A glutamate, set in a loop just before a strand rich in valine and alanine, marks this site on a periplasmic metal-binding protein-related protein from Cellvibrio. A nearby helix and a second strand complete the surface. The sequence shown may be one domain of the protein, and the binder is a nanobody (VHH) of 126 residues.

Target sequence: MTTLLVKNMTCGSCARHITQAVKALDPDAQLTIDIPARKVSIDSTQPVGDLVKAIEAVDYEVAVASE

Starting nanobody: EVQLVESGGGLVQAGDSLRLSCTASGRTSGILLHAWFRQAPGKEREFVSVISWVVRFIDYADSVRGRFSISADSAKNTVYLQMNSLKPEDTAVYYCAVSEWYRKSKGYPPDFYAHWGQGTQVTVSS

Predicted starting complex, target first:
Amino acid sequence: MTTLLVKNMTCGSCARHITQAVKALDPDAQLTIDIPARKVSIDSTQPVGDLVKAIEAVDYEVAVASE
Amino acid sequence: EVQLVESGGGLVQAGDSLRLSCTASGRTSGILLHAWFRQAPGKEREFVSVISWVVRFIDYADSVRGRFSISADSAKNTVYLQMNSLKPEDTAVYYCAVSEWYRKSKGYPPDFYAHWGQGTQVTVSS
Repeated sequence: MTTLLVKNMTCGSCARHITQAVKALDPDAQLTIDIPARKVSIDSTQPVGDLVKAIEAVDYEVAVASE
Repeated sequence: EVQLVESGGGLVQAGDSLRLSCTASGRTSGILLHAWFRQAPGKEREFVSVISWVVRFIDYADSVRGRFSISADSAKNTVYLQMNSLKPEDTAVYYCAVSEWYRKSKGYPPDFYAHWGQGTQVTVSS
């Protein structure tokens, strides 16, 4: 389970683009998205760096949540 | 907090090489980008180079591409800047900076970086 912060995820279409980007990398990924908190929790076997790159590729700033 | 300590600066002649080091300590677990900036007298702080070992990314300012090389020892939270073929225009205070955020293609403005070192002076005489 990887939790990411996604700085400009402000609406449902943002969440949909992020979900599509993650699923393109890992079709079996399960996501939980909290738009007000700007958090995306991802259950995936992909390395965290690849998840970060996938989301940045659709034009979002991304951080790994450390707590 | 994160503390950054730069070292390796000095006075050299045009054409010489120097290797700068930056060691991060404290709460380093969230750092995604490690960058070098420099500020010459009377000028704004400018981007030099960036590395991320988490996302395997390296980039350079055009003015230093081919002459400078950035590398990392991630186990020691240390990044290095190898500066070859130094020119008088490379004279500046060199700063290490880090960001917890990743973006690749939006430029490298100083305000994207939350933590900075105190800087190390590099002087290249003609």

All structures and outcomes here come from computation, and none has been measured in an experiment. Numbering runs sequentially along each chain and follows no antibody convention. Each variant changes the nanobody and is compared with the baseline, the best design so far.

Problem. In CDR3, the nanobody's W101 lies against target L5, K7, E61, V62 and A63. What does W101A do?

Solution. Predicted binding is weaker, and the baseline stays. The variant cannot be placed on the target with confidence. A methyl group probably cannot cover the surface that tryptophan spans across the neighboring strands.

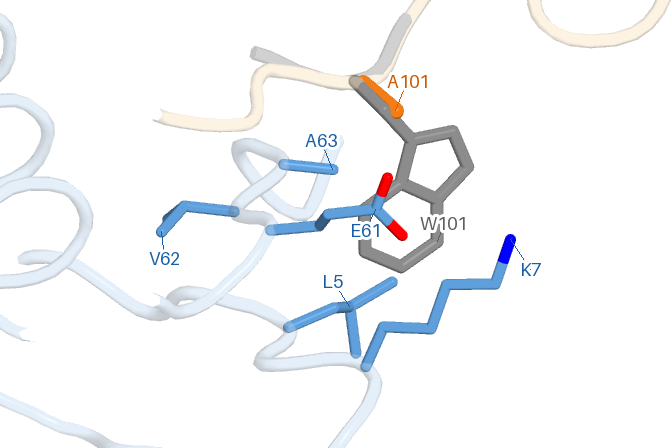
W101A overlaid on the baseline pose, with the old side chain gray, the new one orange, and target L5, K7, E61, V62 and A63 blue. Throughout, dashed lines are the polar contacts of just the one model drawn; only those that persist from model to model count as bonds in the text.

Problem. G30, in CDR1, makes no steady contact with the target. How does G30H fare?

Solution. Predicted binding is stronger, so H30 joins the baseline. The histidine rests against target S66, and the nanobody's S105 gains hydrogen bonds to target E56. Adding a side chain likely extends the interface toward the end of the target's last strand.

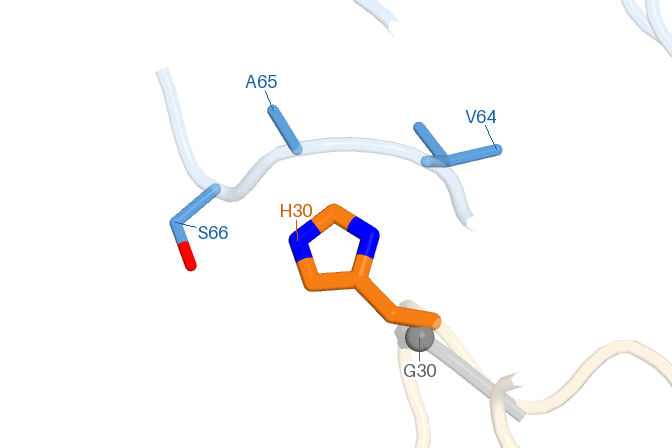
G30H with target V64, A65 and S66.

Problem. L32, also in CDR1, lightly brushes target V52, V62, A63 and V64. What follows from L32F?

Solution. The variant is predicted to bind far more weakly, and L32 stays. No reliable pose emerges. Both side chains are hydrophobic, so the likely difficulty is fitting a larger, rigid ring beside this patch.

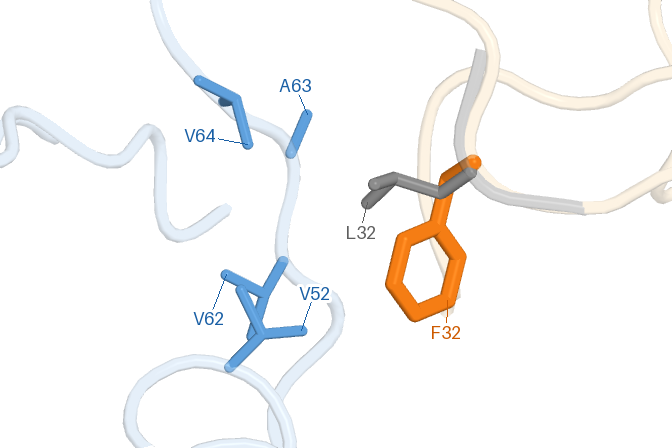
L32F overlaid on the baseline pose, with target V52, V62, A63 and V64.

Problem. W101 still covers target L5, K7 and E61 through A63. What is the effect of W101Q?

Solution. Predicted binding becomes far weaker, and the change is dropped. The modelled placement is uncertain. Glutamine reaches farther than alanine, but its polar amide is probably a poor substitute for a broad aromatic face.

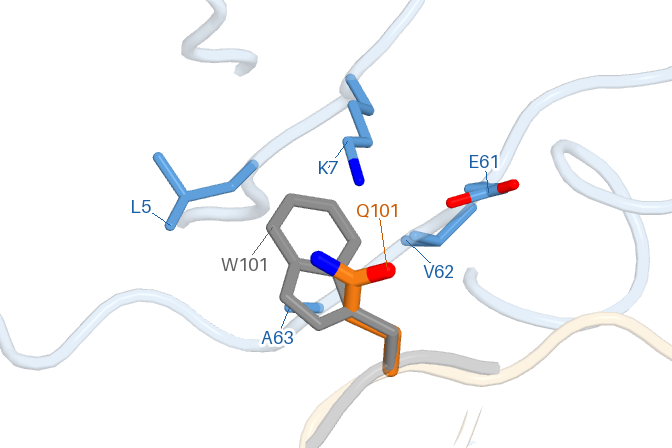
W101Q overlaid on the baseline pose, with target L5, K7, E61, V62 and A63.

Problem. E100, in CDR3, only grazes target V62, A63 and V64. What happens with E100Y?

Solution. The change strengthens predicted binding and is carried forward. Tyrosine grazes the same residues, while the nanobody's S105 loses a hydrogen bond to target E56, so the contacts do not explain the gain. Removing a negative charge near a nonpolar stretch of an acidic site may help.

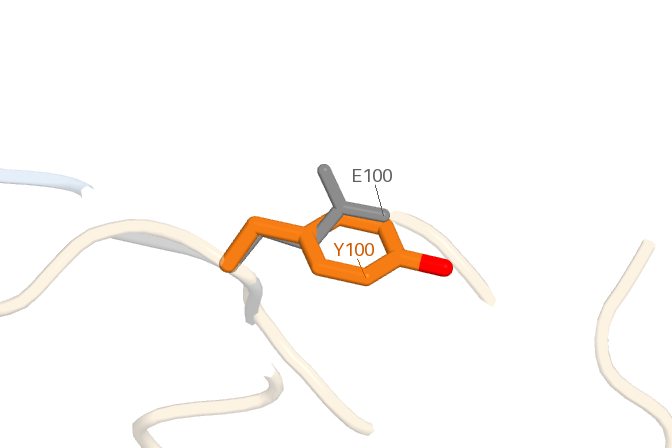
E100Y, with no target residue near enough to draw.

Problem. A114, late in CDR3, has no lasting contact with the target. How does A114S compare?

Solution. Predicted binding is stronger, and S114 enters the baseline. Serine also stays off the target, but the nanobody's S105 regains its hydrogen bond to target E56. The effect is presumably indirect, perhaps through the shape of the loop.

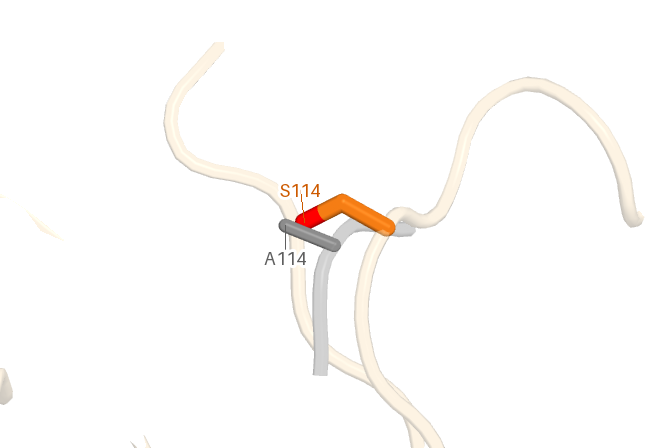
A114S, with no target residue near enough to draw.

Problem. The nanobody's R56, in CDR2, makes light contact with D50 and K53 on the target's helix. What does R56D do?

Solution. Weaker binding is predicted, so R56 remains. Aspartate only brushes target K53, and the nanobody's F112 loses contact with target E61. An acid might suit the lysine, but it probably meets repulsion from target D50, which arginine complements.

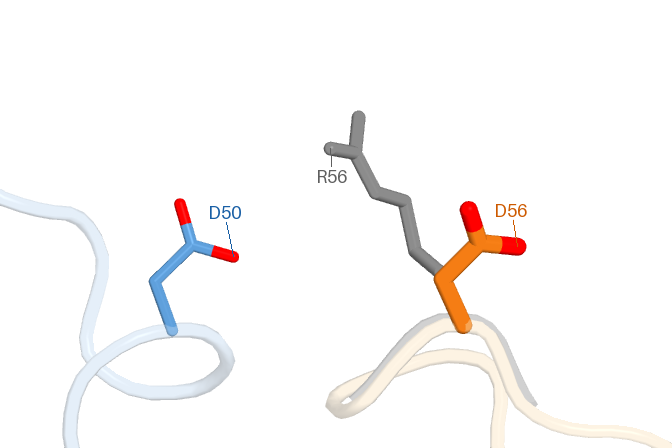
R56D with target D50.

Problem. Y102, in CDR3, sits against target V52 and E56, and its backbone hydrogen-bonds to that of target V62. What comes of Y102E?

Solution. Predicted binding is far weaker, and Y102 is kept. The variant finds no dependable pose. Glutamate likely gives up the ring's packing against the helix while bringing a like charge close to target E56.

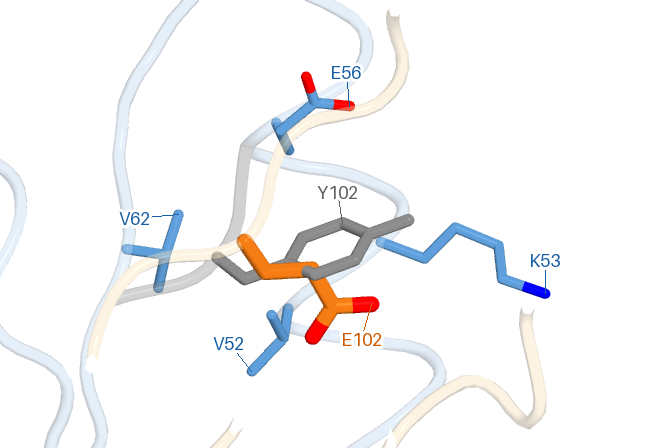
Y102E overlaid on the baseline pose, with target V52, K53, E56 and V62.

Problem. Consider W101S, at the position that touches target L5, K7, E61, V62 and A63. How does it fare?

Solution. The baseline holds, because predicted binding is far weaker. Serine keeps only the contact with target E61. The nanobody's V55 gains contact with target G49, and its S105 loses a hydrogen bond to target E56. A small polar side chain apparently leaves most of the tryptophan's patch uncovered.

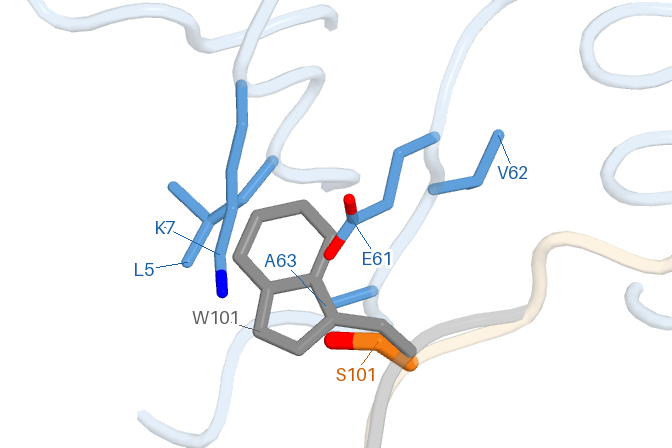
W101S with target L5, K7, E61, V62 and A63.

Problem. R103, in CDR3, lies along target E61 and forms a salt bridge with it. What is the result of R103Y?

Solution. This variant has far weaker predicted binding and is set aside. Its position on the target is unresolved. Tyrosine supplies bulk without positive charge, which probably matters beside this acidic loop.

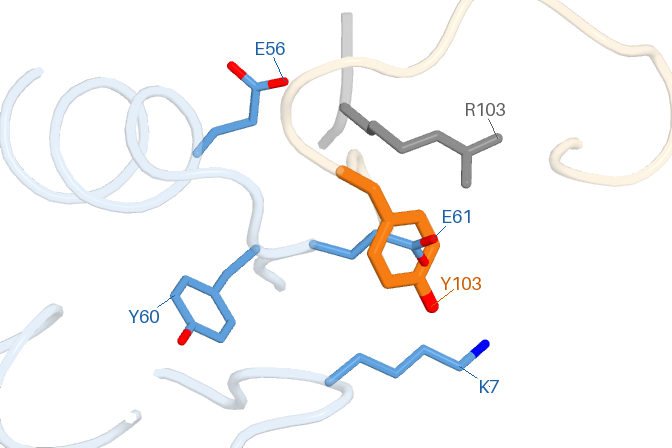
R103Y overlaid on the baseline pose, with target K7, E56, Y60 and E61.

Problem. W101N puts asparagine where tryptophan meets target L5, K7 and E61 through A63. What happens?

Solution. Predicted binding is far weaker, leaving W101 in place. No trustworthy pose is found. Like glutamine, asparagine offers an amide where the target seems to need a wide, largely nonpolar surface.

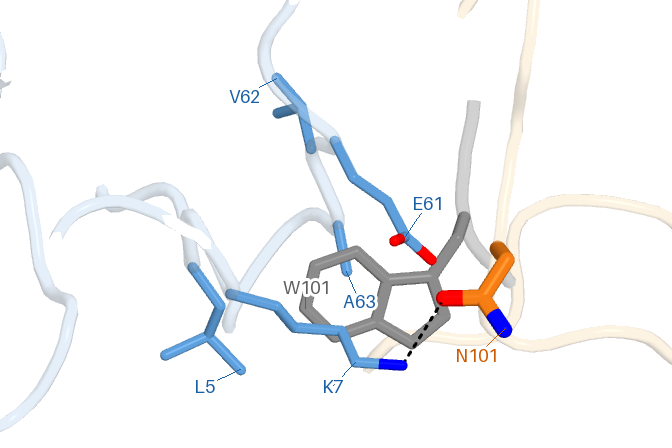
W101N with target L5, K7, E61, V62 and A63.

Problem. The nanobody's Y100 skims target V62, A63 and V64. With S114 now present, what does the reversal Y100E do?

Solution. It makes predicted binding far weaker, so Y100 stays. Glutamate skims the same residues, but the nanobody's H30 loses the contact it now makes with target V64. Tyrosine may support the neighboring CDR1, or the acid may be unwelcome here; either fits both directions of the swap.

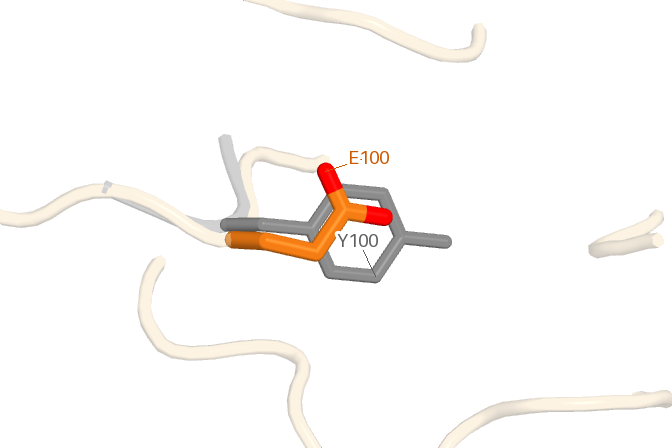
Y100E, with no target residue near enough to draw.

Problem. P109, in CDR3, forms no steady contact with the target. What is the effect of P109L?

Solution. Stronger binding is predicted, and L109 is adopted. Leucine makes no steady contact either, but the loop changes partners. The nanobody's R103 moves its salt bridge from target E61 to D59, its K106 pairs with target E61, and its S105 loses its hydrogen bonds to target E56. Removing proline's backbone constraint may let the basic side chains settle more favorably.

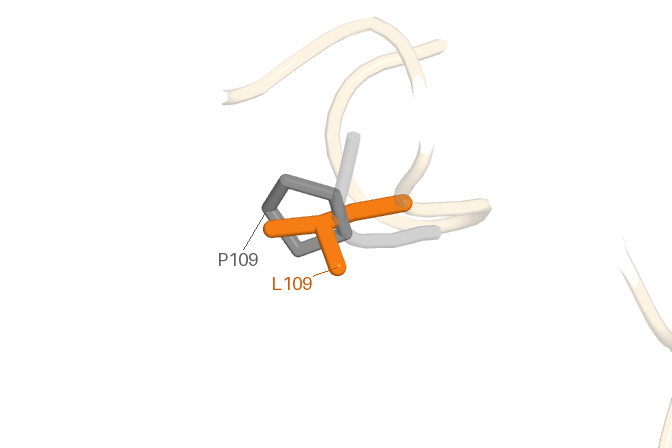
P109L, with no target residue near enough to draw.

Problem. The nanobody's Y102 still touches target V52 and E56 and pairs its backbone with target V62. How does Y102H compare?

Solution. Predicted binding is far weaker, and the baseline is unchanged. Histidine keeps the backbone bond and the contact with target E56 but loses V52, while the nanobody's L32 comes away from target V64. Together with Y102E, this suggests that the position needs a ring large and nonpolar enough to cover target V52.

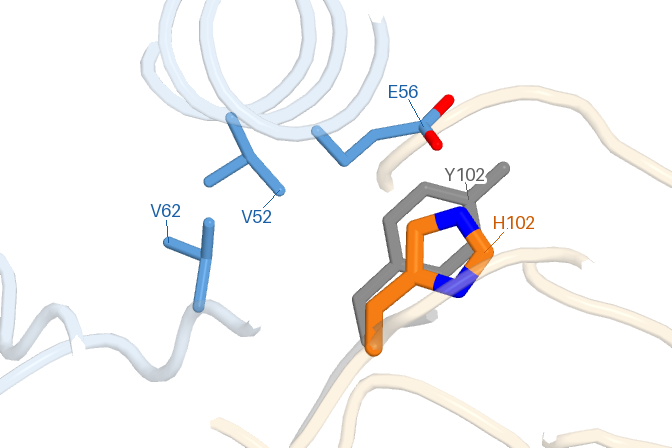
Y102H with target V52, E56 and V62.

Problem. The nanobody's R103 now lies against target E56, D59 and E61, with salt bridges to E56 and D59. What follows from R103T?

Solution. Predicted binding weakens, so arginine is retained. Threonine only grazes target E56 and E61, although the nanobody's K104 gains packing against E56. As with tyrosine, the lost positive charge is the likely cause, here compounded by shorter reach.

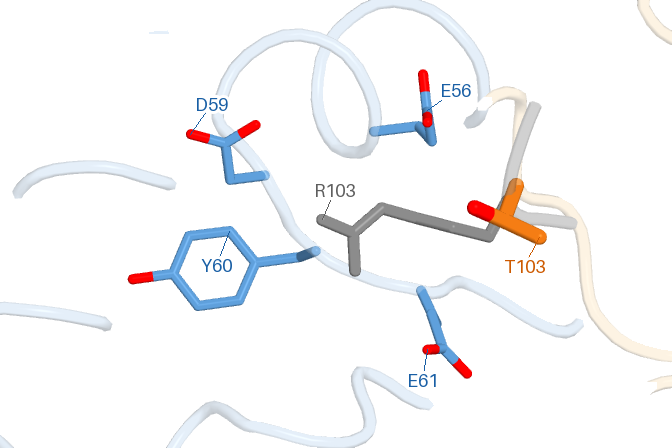
R103T with target E56, D59, Y60 and E61.

Problem. The nanobody's W101 contacts target K7 and E61 as well as the nonpolar L5, V62 and A63. What does W101R do?

Solution. The variant is dropped, as its predicted binding is far weaker. Arginine lies against target E61 and forms a salt bridge with it, but comes close to the positive K7 and loses the nonpolar contacts. The new ion pair apparently cannot replace the ring's coverage.

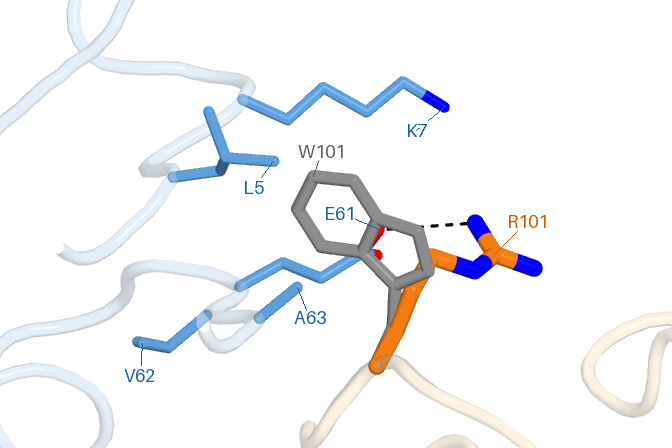
W101R with target L5, K7, E61, V62 and A63.

Problem. F112, in CDR3, rests against target E61. What comes of F112D?

Solution. Far weaker binding is predicted, and F112 stays. Aspartate has no steady contact with the target, and the nanobody's L32 loses target V64. The change probably both removes packing and repels target E61, and it may unsettle the loops too.

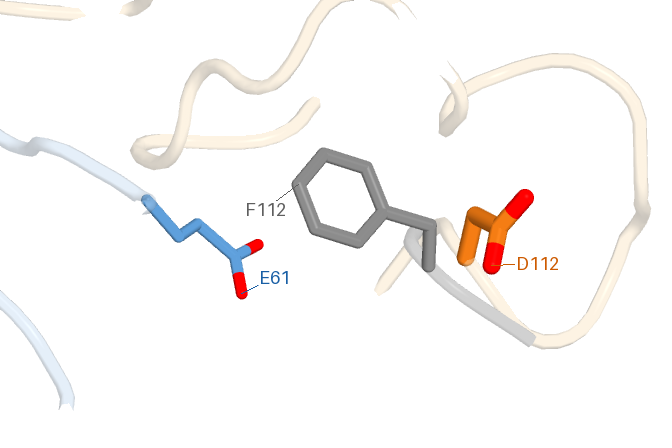
F112D with target E61.

Problem. V54, in CDR2, lightly touches V48 and G49 on the target's helix. How does V54R fare?

Solution. Predicted binding is stronger, and R54 joins the baseline. Arginine forms a salt bridge with E67 at the target's C-terminal end. The nanobody's H30 also gains packing and a hydrogen bond with E67, plus a hydrogen bond to the backbone of target V64. The long basic side chain likely holds this tail where both loops can engage it.

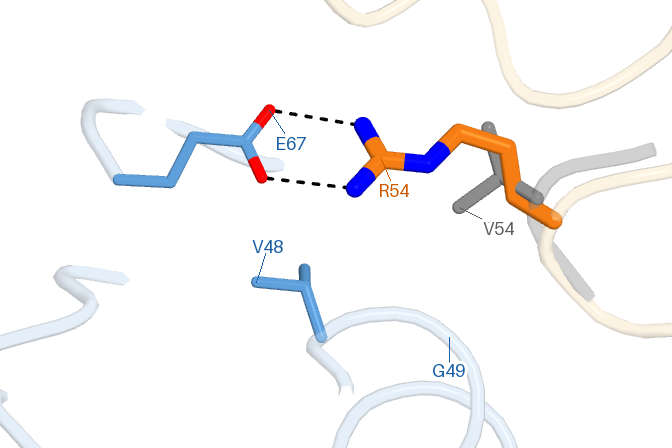
V54R with target V48, G49 and E67.

Problem. The nanobody's H30 now lies against target V64 and E67, hydrogen-bonding to the V64 backbone and to E67. What is the result of H30R?

Solution. Predicted binding is about the same, so H30 is kept. Arginine still touches target V64 and hydrogen-bonds to the backbone of A65, but loses E67. The two sets of contacts appear roughly equivalent.

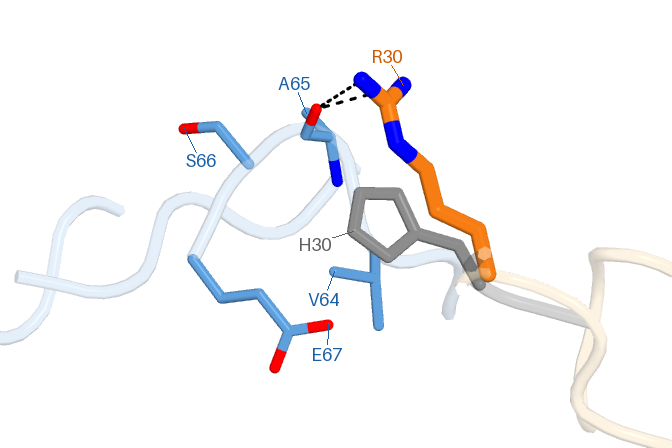
H30R with target V64, A65, S66 and E67.

The best design overall carries G30H/V54R/E100Y/P109L/A114S. Its predicted binding is far stronger than that of the starting nanobody, and its interface is modelled with confidence.

Final nanobody: EVQLVESGGGLVQAGDSLRLSCTASGRTSHILLHAWFRQAPGKEREFVSVISWRVRFIDYADSVRGRFSISADSAKNTVYLQMNSLKPEDTAVYYCAVSYWYRKSKGYLPDFYSHWGQGTQVTVSS

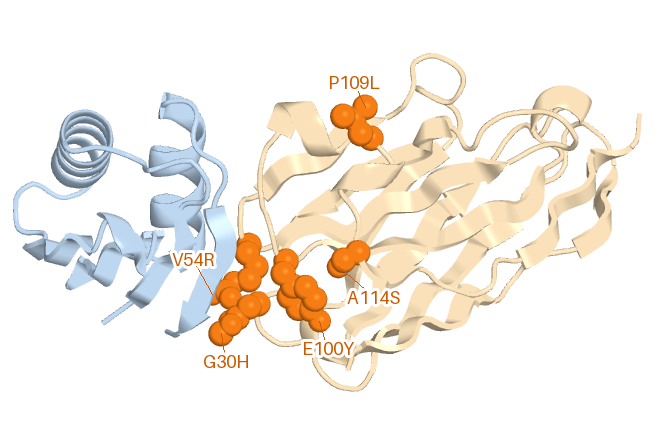
The final complex, with the target pale blue, the nanobody pale orange, and side chains that differ from the start as orange spheres.

Against this target, the predictions favor an aromatic core in CDR3. The nanobody's W101 covers the patch from target L5 and K7 to E61, V62 and A63, while its Y102 packs against the helix at V52 and pairs its backbone with V62. Its F112 rests on target E61, and its L32 and V55 add nonpolar contact with target V64 and V52, respectively.

Around that core, the predictions favor long basic side chains facing the target's acids: the nanobody's R103 with target D59, K106 with E61, R56 with D50, and R54 with E67. Binder position 30 accepts histidine or arginine, either of which can hydrogen-bond to the target's backbone. The nanobody's Y100, L109 and S114 are favored despite little or no direct contact, probably for indirect reasons.

The changes to avoid, by these predictions, are small, polar or charged replacements for W101, histidine or glutamate at 102, phenylalanine at 32, loss of the positive charge at 103, and acids at binder positions 56, 100 and 112.